# Tuning a nanobody against HutD

The target is HutD from Roseobacteraceae, and the sequence used may cover a single domain of it. The site combines strands and loops, with a hydrophobic patch flanked by acidic side chains.

Target sequence: MSTPIRVVRTDDWTEMPWLNGGGTTSEIAAHKEGDAWLWRLSTAIVAQDGPYSQFPGLTRISTVIAGAGTDVADKSGGDWQRITPFAPIRLEGHRQVQGRLVDGPIRFLNLFFDPTRLFASVAVTQLDGDRMTDPHETMVFCVEGQCDIGTSPGVGVKAMDLACCVPASQRLSGRASLVLISLNWIR

Starting nanobody (VHH): EVQLVESGGGLVQPGGSLRLSCAASGFRVMFHYMSWVRQAPGKGLEWIGRIDGLGETKYNPSLESLVTISRDNSKNTLYLQMNSLRAEDTATYYCARYKPGGSGRGSVGGLDVWGQGTTVTVSS

Predicted complex (target, then binder):
Amino acid sequence: MSTPIRVVRTDDWTEMPWLNGGGTTSEIAAHKEGDAWLWRLSTAIVAQDGPYSQFPGLTRISTVIAGAGTDVADKSGGDWQRITPFAPIRLEGHRQVQGRLVDGPIRFLNLFFDPTRLFASVAVTQLDGDRMTDPHETMVFCVEGQCDIGTSPGVGVKAMDLACCVPASQRLSGRASLVLISLNWIR
Amino acid sequence: EVQLVESGGGLVQPGGSLRLSCAASGFRVMFHYMSWVRQAPGKGLEWIGRIDGLGETKYNPSLESLVTISRDNSKNTLYLQMNSLRAEDTATYYCARYKPGGSGRGSVGGLDVWGQGTTVTVSS
């Protein structure tokens, strides 16, 4: 069996304000090889309209987990796409995009990953009772409520906790809104 | 159907404390600006404060030291904690939702969904 399930709680976050003052970013967890990120999970408060940071070489999957949402478009212009709460969106990290808040500040949950090393997906699930994890659902982020992972004894997560290193085919039980993150490594 | 239902009102002695609840259905409070408002008998509406989708609050300055707005996202419920209650705090208390995408987040203006209210009476 592999690494034990690790829970990252809000007190463990590393917070970094943006240079332009328009928001903050907190790193929740990351996986590096040398100096290069293989993946990084962060949360960001976006308090005003404006451009988003670029991350060349990485793919970004962003989910609004609080607030009313945002419209996004390329900075060069074009059609605005509305990102509603709990609807993950994939963006190539090299793109220059801007956001326009729908109604007040939002919180993003952001997964960045190296698409040459892994495929990733993000899904939001409303848990009420029991659910088994899919293969490769190795991270569980609890947006609200609480969830136990595994059997007695299990590991508990509550609002804003991340469980990572989750083994295949684990029982999730509780009542919660969860962001389930699948990582599929390319050999 | 969108609804707000207040509870927790009643008779309380001066100097006492009371926590009001507001259960929301048909939408999630964590995605909206929400407010508490009160109306004393024979008086107009008085804005108490509001909470945004991230949980940050702003209050009527005259009430700021006496009230706390909070919420429980998992129960989809908004709360108003009131302390050191006085006879002049006798009122009907309402929770309300601001119209999405509107303005007026520091007043009674722009509220589009209201509860029926819960009555608080402060009397010895």
């Amino acid at each position: 069996m592999s690494t034990p399930i690790r829970v990252v709680r809000t007190d463990d976050w590393t917070e970094m304000p943006w240079l332009n003052g328009g928001g903050t970013t907190s790193e929740i967890a990351a996986h590096k090889e040398g100096d290069a990120w293989l993946w990084r999970l962060s949360t960001a408060i976006v308090a005003q309209d404006g451009p988003y940071s670029q991350f060349p070489g990485l793919t970004r999957i962003s989910t609004v987990i609080a607030g009313a949402g945002t419209d996004v478009a390329d900075k060069s212009g074009g059609d605005w796409q509305r990102i509603t709460p709990f609807a993950p969106i994939r963006l190539e990290g090299h793109r220059q995009v801007q956001g326009r808040l729908v109604d007040g500040p939002i919180r993003f949950l952001n997964l960045f990953f190296d698409p040459t090393r892994l495929f990733a997906s993000v899904a939001v699930t409303q848990l009420d009772g029991d659910r088994m994890t899919d293969p490769h659902e190795t991270m569980v982020f609890c947006v609200e409520g609480q969830c136990d992972i595994g059997t007695s004894p299990g590991v508990g997560v509550k609002a804003m906790d991340l469980a990572c290193c989750v083994p295949a085919s684990q029982r999730l039980s509780g009542r919660a809104s969860l962001v389930l993150i699948s990582l599929n490594w390319i050999r | 159907e969108v609804q707000l239902v207040e509870s927790g009102g009643g008779l309380v002695q001066p100097g006492g404390s009371l926590r009001l609840s507001c259960a929301a259905s048909g939408f999630r409070v964590m995605f909206h600006y929400m407010s508490w408002v009160r109306q004393a008998p024979g008086k107009g509406l008085e804005w108490i404060g509001r909470i945004d989708g991230l949980g940050e609050t702003k209050y009527n300055p005259s009430l700021e030291s006496l009230v706390t707005i909070s919420r429980d996202n998992s129960k989809n419920t908004l709360y108003l904690q009131m302390n050191s209650l006085r006879a002049e705090d006798t009122a009907t208390y309402y929770c309300a939702r601001y119209k999405p995408g509107g303005s007026g987040r520091g007043s009674v203006g722009g509220l589009d969904v209201w509860g029926q209210g819960t009555t608080v009476t402060v009397s010895s």

Each chain is numbered sequentially, without an antibody numbering scheme. The binder's three loops, CDR1 to CDR3, meet the target around A66, F86, D103 and E144. Each round mutates the running best and is compared with it. All structures and binding effects here are computed, not measured.

## Round 1: F31T/L54F

In CDR1, F31 rests against target A66, G67, P85 and F86, while L54 in CDR2 meets target I45, A66, P105 and I106. Would F31T/L54F hurt the binder's grip?

Yes, predicted binding is far weaker, and no reliable pose emerges. Threonine may leave a gap, or phenylalanine may crowd its neighbours, but the two effects cannot be separated.

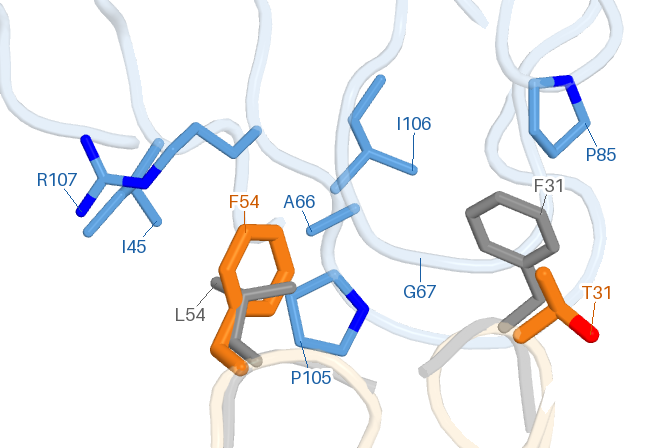
F31T/L54F overlaid on the earlier pose near target I45, A66, P85 and I106, with old side chains gray, new ones orange and target residues blue. In every panel, a dashed line is a polar contact in that particular model; the text follows the consensus of the predictions, so the two can differ.

## Round 2: R105K

R105 in CDR3 forms a salt bridge with target D103. How should R105K rank against the running best?

Above it in predicted binding, so it is carried forward. Lysine keeps the bridge. Elsewhere, binder S74 gains a backbone hydrogen bond to target E144, and binder M30 loses its packing against target A66. The shorter cation may let the binder settle differently.

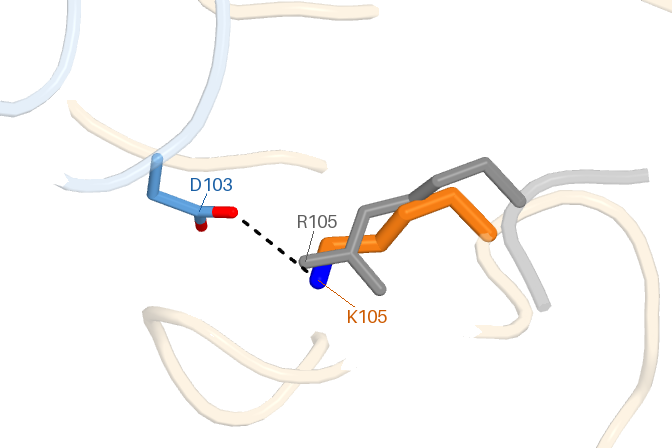
R105K beside target D103.

## Round 3: F31L/D52G

Binder F31 covers target A66, G67, P85 and F86, whereas D52 in CDR2 only grazes target P105. Does F31L/D52G improve or worsen binding?

It worsens predicted binding greatly, leaving the binder's placement uncertain. Leucine may be a poor substitute for a flat ring, or glycine may loosen CDR2.

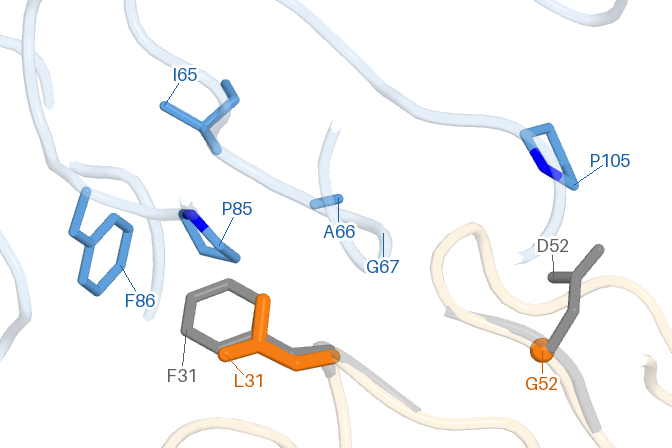
F31L/D52G overlaid on the earlier pose near target A66, P85, F86 and P105.

## Round 4: P100Y

P100 in CDR3 makes only glancing contact with target D103. Would P100Y weaken the binder's hold?

Yes, modelled binding falls sharply, with no convincing pose. Proline restricts the backbone, so this version of CDR3 may rely on it for shape.

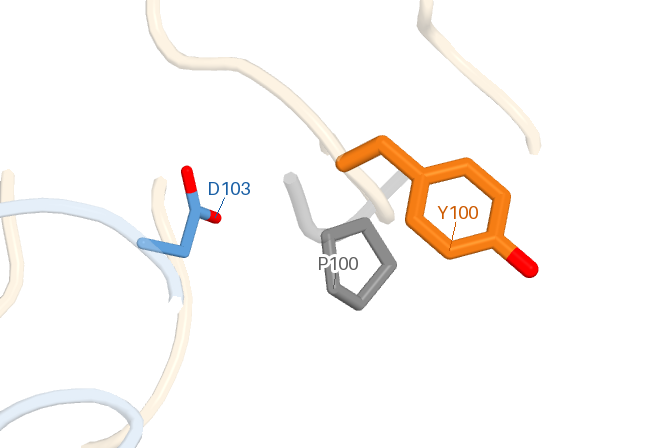
P100Y overlaid on the earlier pose beside target D103.

## Round 5: D52N

Binder D52 sits at the edge of the interface, brushing target P105. Where should D52N rank against the running best?

Higher, by prediction, and it is kept. Asparagine makes the same faint contact, so the contacts do not explain the gain. Shedding a negative charge while keeping a similar shape may suit a site with acidic residues.

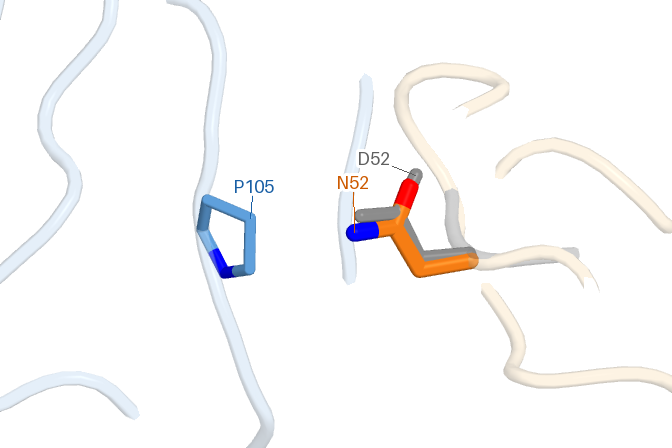
D52N beside target P105.

## Round 6: P100Y

With N52 in the binder, its P100 still just reaches target D103. Does P100Y help or harm binding here?

It harms predicted binding severely, and no dependable pose is found. The change in CDR2 does not appear to help CDR3 accommodate tyrosine.

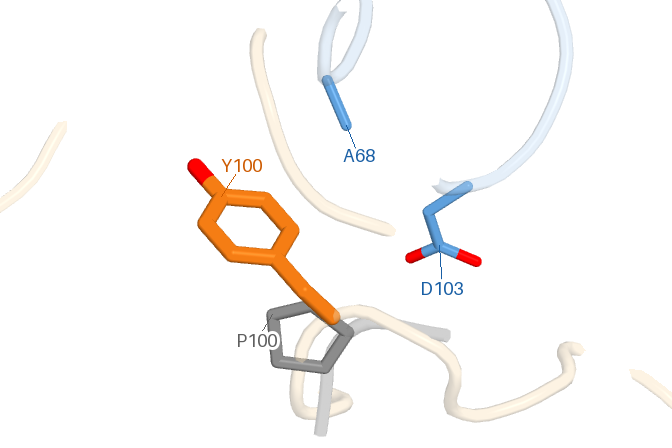
P100Y overlaid on the earlier pose near target A68 and D103.

## Round 7: G104D

Binder G104, in CDR3, has no lasting contact with the target. Would G104D hurt the grip?

No, it is predicted to improve it, and the mutation joins the running best. Aspartate finds no steady partner on the target either. The benefit may be indirect, since replacing glycine narrows the range of shapes a loop can take.

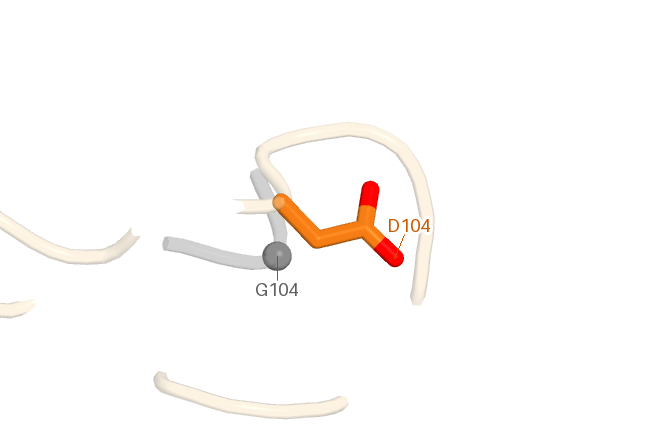
G104D, with no target residue close enough to be drawn.

## Round 8: P100Y

CDR3 now carries D104, and its P100 still skims target D103. How should P100Y rank in this setting?

Far below the running best in computed binding, with no settled pose. This loop, too, seems either to need proline or to lack room for tyrosine.

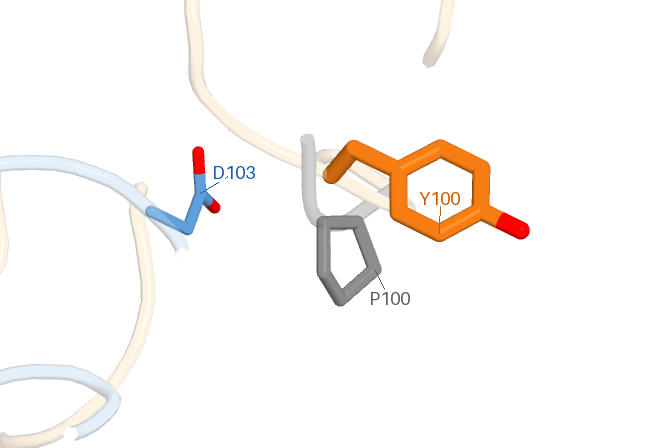
P100Y superimposed on the earlier pose next to target D103.

## Round 9: F31M

Binder F31 lies against target G67, P85 and F86. Does F31M improve or worsen binding?

It makes predicted binding much worse, and the binder cannot be placed reliably. Methionine is hydrophobic but flexible, which suggests that this patch needs the shape of a rigid ring as well as a nonpolar partner.

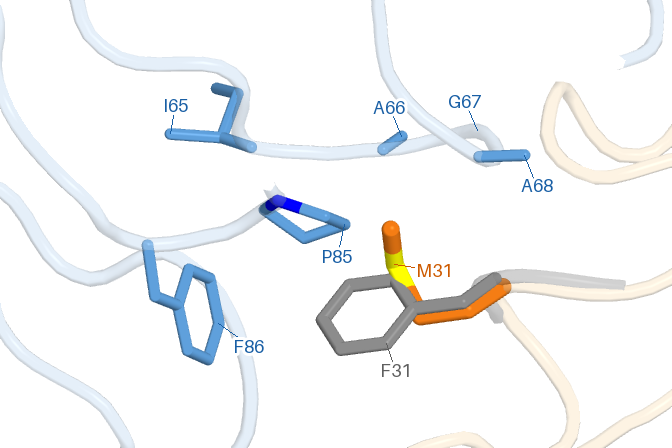
F31M overlaid on the earlier pose near target G67, P85 and F86.

## Round 10: P100Y/G109N

In CDR3, P100 lightly touches target D103, and G109 has no steady target contact. Would P100Y/G109N loosen the binder's hold?

No, predicted binding improves, and both mutations are carried forward. Binder Y100 packs against target A68, V102 and D103, while N109 makes no lasting contact. P100Y alone fares badly on this same background in round 8, so G109N makes the tyrosine acceptable, perhaps by reshaping the loop. What G109N does alone is untested.

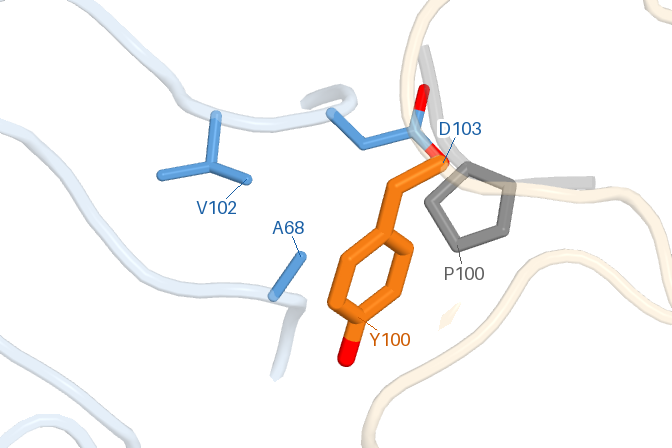
P100Y among target A68, V102 and D103.

## Round 11: F31V

The ring of binder F31 still covers target G67, P85 and F86. Where should F31V rank against the running best?

Far below it in predicted binding. The binder adopts a different pose, with V31 against target R107 and M160. A short, branched side chain probably cannot fill the original patch.

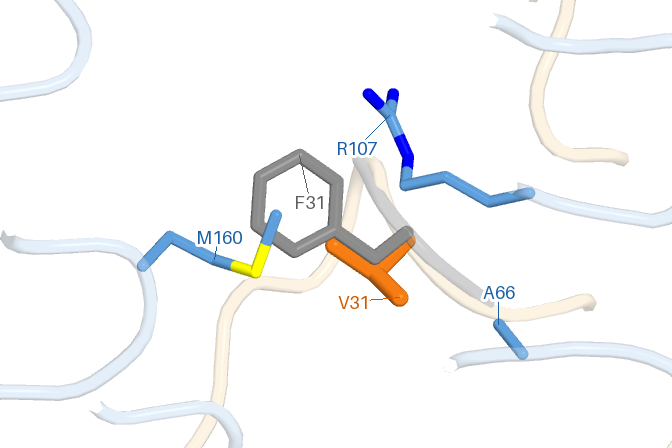
F31V near target A66, R107 and M160, with the old binder laid onto the new pose.

## Round 12: R28K

R28 in CDR1 forms hydrogen bonds to target Q126 and S177 and a salt bridge with target E144. Does R28K strengthen or weaken binding?

It weakens modelled binding greatly, and no trustworthy pose remains. Lysine keeps the charge but probably cannot reach all these partners at once, as arginine's broad guanidinium group can.

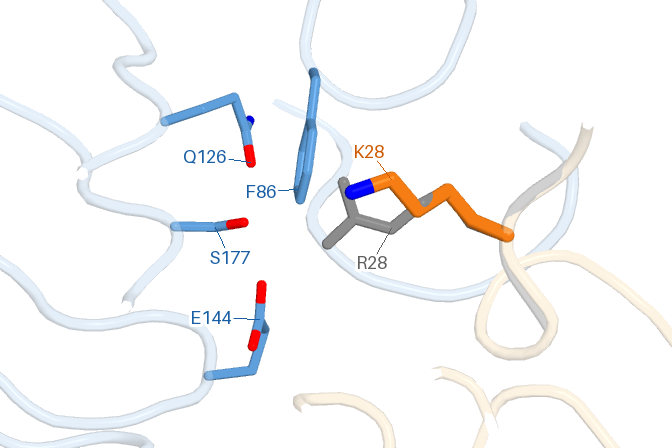
R28K overlaid on the earlier pose near target Q126, E144 and S177.

## Round 13: M30H/Y33R

In the running best, CDR1's M30 touches target A66 and shares a backbone-to-backbone hydrogen bond with target G67. Binder Y33 leans on target D103 and G104. Would M30H/Y33R hurt the grip?

Yes, a large loss is predicted, with no clear pose. Both replacements are more polar and may spoil the packing, but neither can be blamed individually.

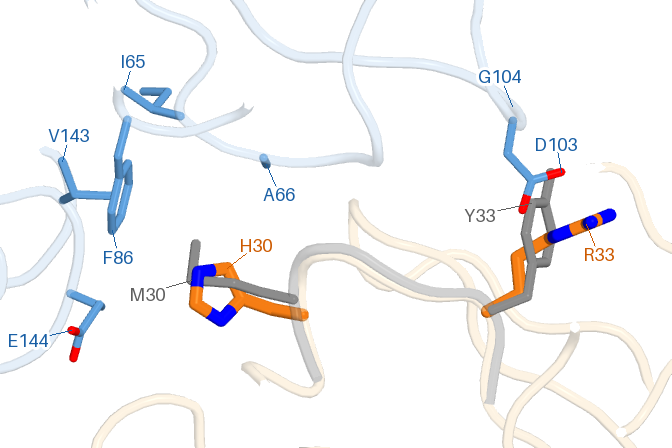
M30H/Y33R overlaid on the earlier pose near target A66, D103 and G104.

## Round 14: Y100H

Binder Y100 lies across target A68, V102 and D103. How should Y100H rank against the running best?

About level in predicted binding, so tyrosine stays. Histidine still packs against target A68 and D103, though no longer against V102. A smaller ring seems sufficient here.

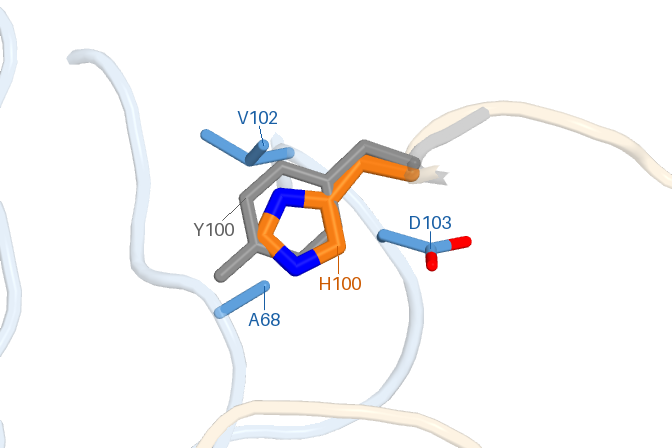
Y100H beside target A68, V102 and D103.

## Round 15: Y100P/K105G

In CDR3, Y100 contacts target A68, V102 and D103, and K105 forms a salt bridge with that same aspartate. Does Y100P/K105G improve or worsen binding?

It worsens computed binding sharply, leaving the pose unresolved. Earlier designs tolerate proline, which casts suspicion on removing the lysine's charge. Those designs lack binder N109, however, so the cause remains open.

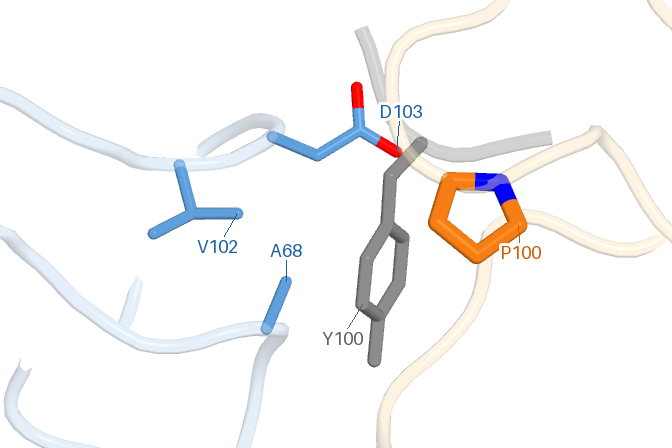
Y100P overlaid on the earlier pose near target A68, V102 and D103.

## Round 16: Y100K/G101Y

Binder Y100 rests on target A68, V102 and D103, and its neighbour G101 makes a backbone hydrogen bond to target D103. Would Y100K/G101Y weaken the hold?

Yes, predicted binding is far weaker. Binder K100 packs only against target D103, while Y101 loses the hydrogen bond and merely grazes target R82 and V102. CDR3 appears to fit less closely, and either mutation could contribute.

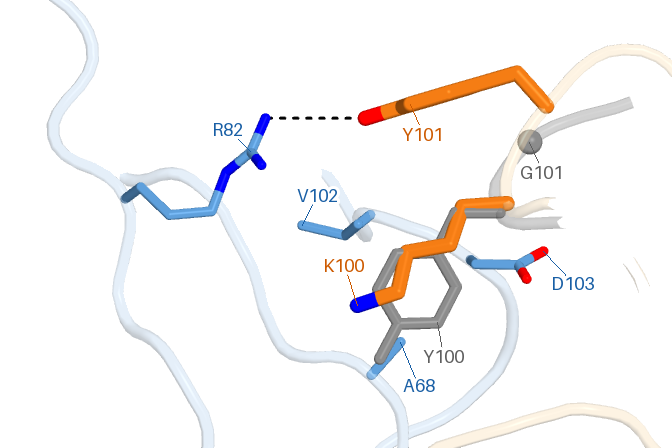
Y100K/G101Y near target A68, R82, V102 and D103.

## Round 17: G101Y

Binder G101 holds target D103 through a backbone hydrogen bond. Where should G101Y alone rank?

Far below the running best, by prediction, with no credible pose. This mutation could thus account for the loss in round 16, though it does not clear Y100K. Glycine probably permits a close approach or tight turn that tyrosine prevents.

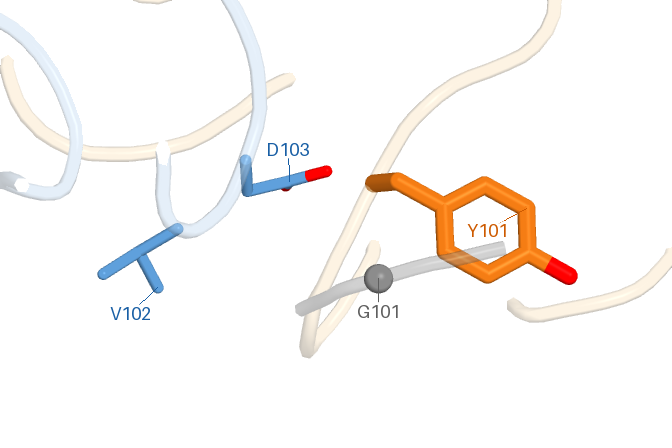
G101Y overlaid on the earlier pose near target V102 and D103.

## Round 18: Y33L

Y33 in CDR1 lies against target D103 and G104. Does Y33L help or harm binding?

It harms predicted binding greatly, and the pose becomes uncertain. A flat ring may cover this target loop in a way leucine cannot, which also fits the result with arginine in round 13.

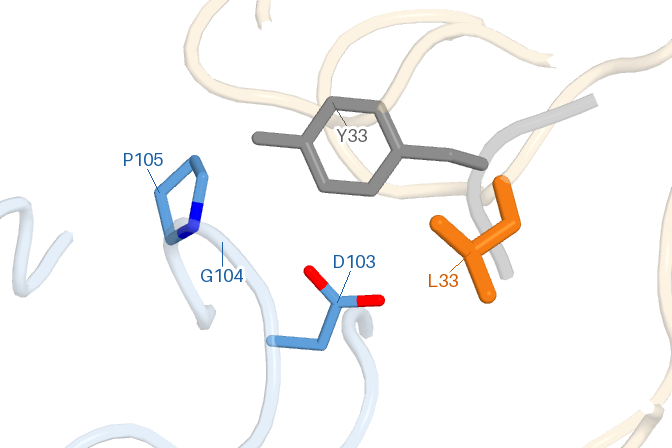
Y33L overlaid on the earlier pose near target D103, G104 and P105.

## The overall best: D52N/P100Y/G104D/R105K/G109N

The design from round 10 ranks far above the start in predicted binding, and its interface is modelled with confidence.

Final sequence: EVQLVESGGGLVQPGGSLRLSCAASGFRVMFHYMSWVRQAPGKGLEWIGRINGLGETKYNPSLESLVTISRDNSKNTLYLQMNSLRAEDTATYYCARYKYGGSDKGSVNGLDVWGQGTTVTVSS

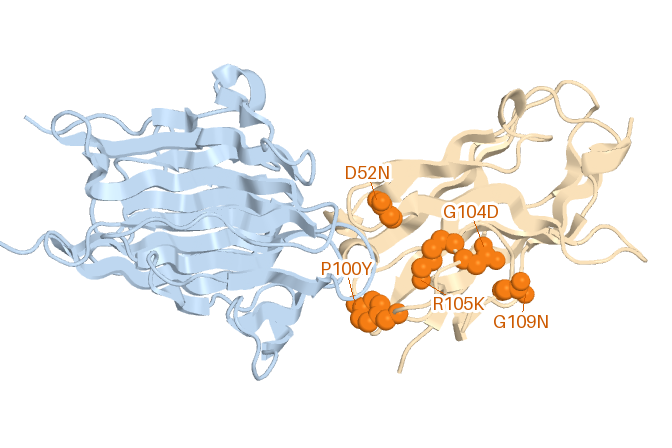
The whole final complex, with the target pale blue, the binder pale orange and side chains that differ from the start as orange spheres.

## What HutD wants from a binder

In CDR1, the predictions favor arginine at 28 to engage target Q126, E144 and S177, phenylalanine at 31 against target G67, P85 and F86, and tyrosine at 33 over target D103 and G104. Binder M30 and L54 add hydrophobic packing around target A66, though neither is mutated alone, and framework N73 touches target E144.

In CDR3, they favor surrounding target D103 with a ring at 100, glycine at 101 and a cation at 105, where lysine outranks arginine. The ring can be tyrosine or histidine, but it is supported only alongside binder N109. Binder N52 and D104 are also favored despite little or no direct contact.

The predictions argue against replacing the binder's rings at 31 and 33 with nonaromatic side chains, swapping R28 for lysine, adding bulk at 101, or introducing Y100 while 109 remains glycine.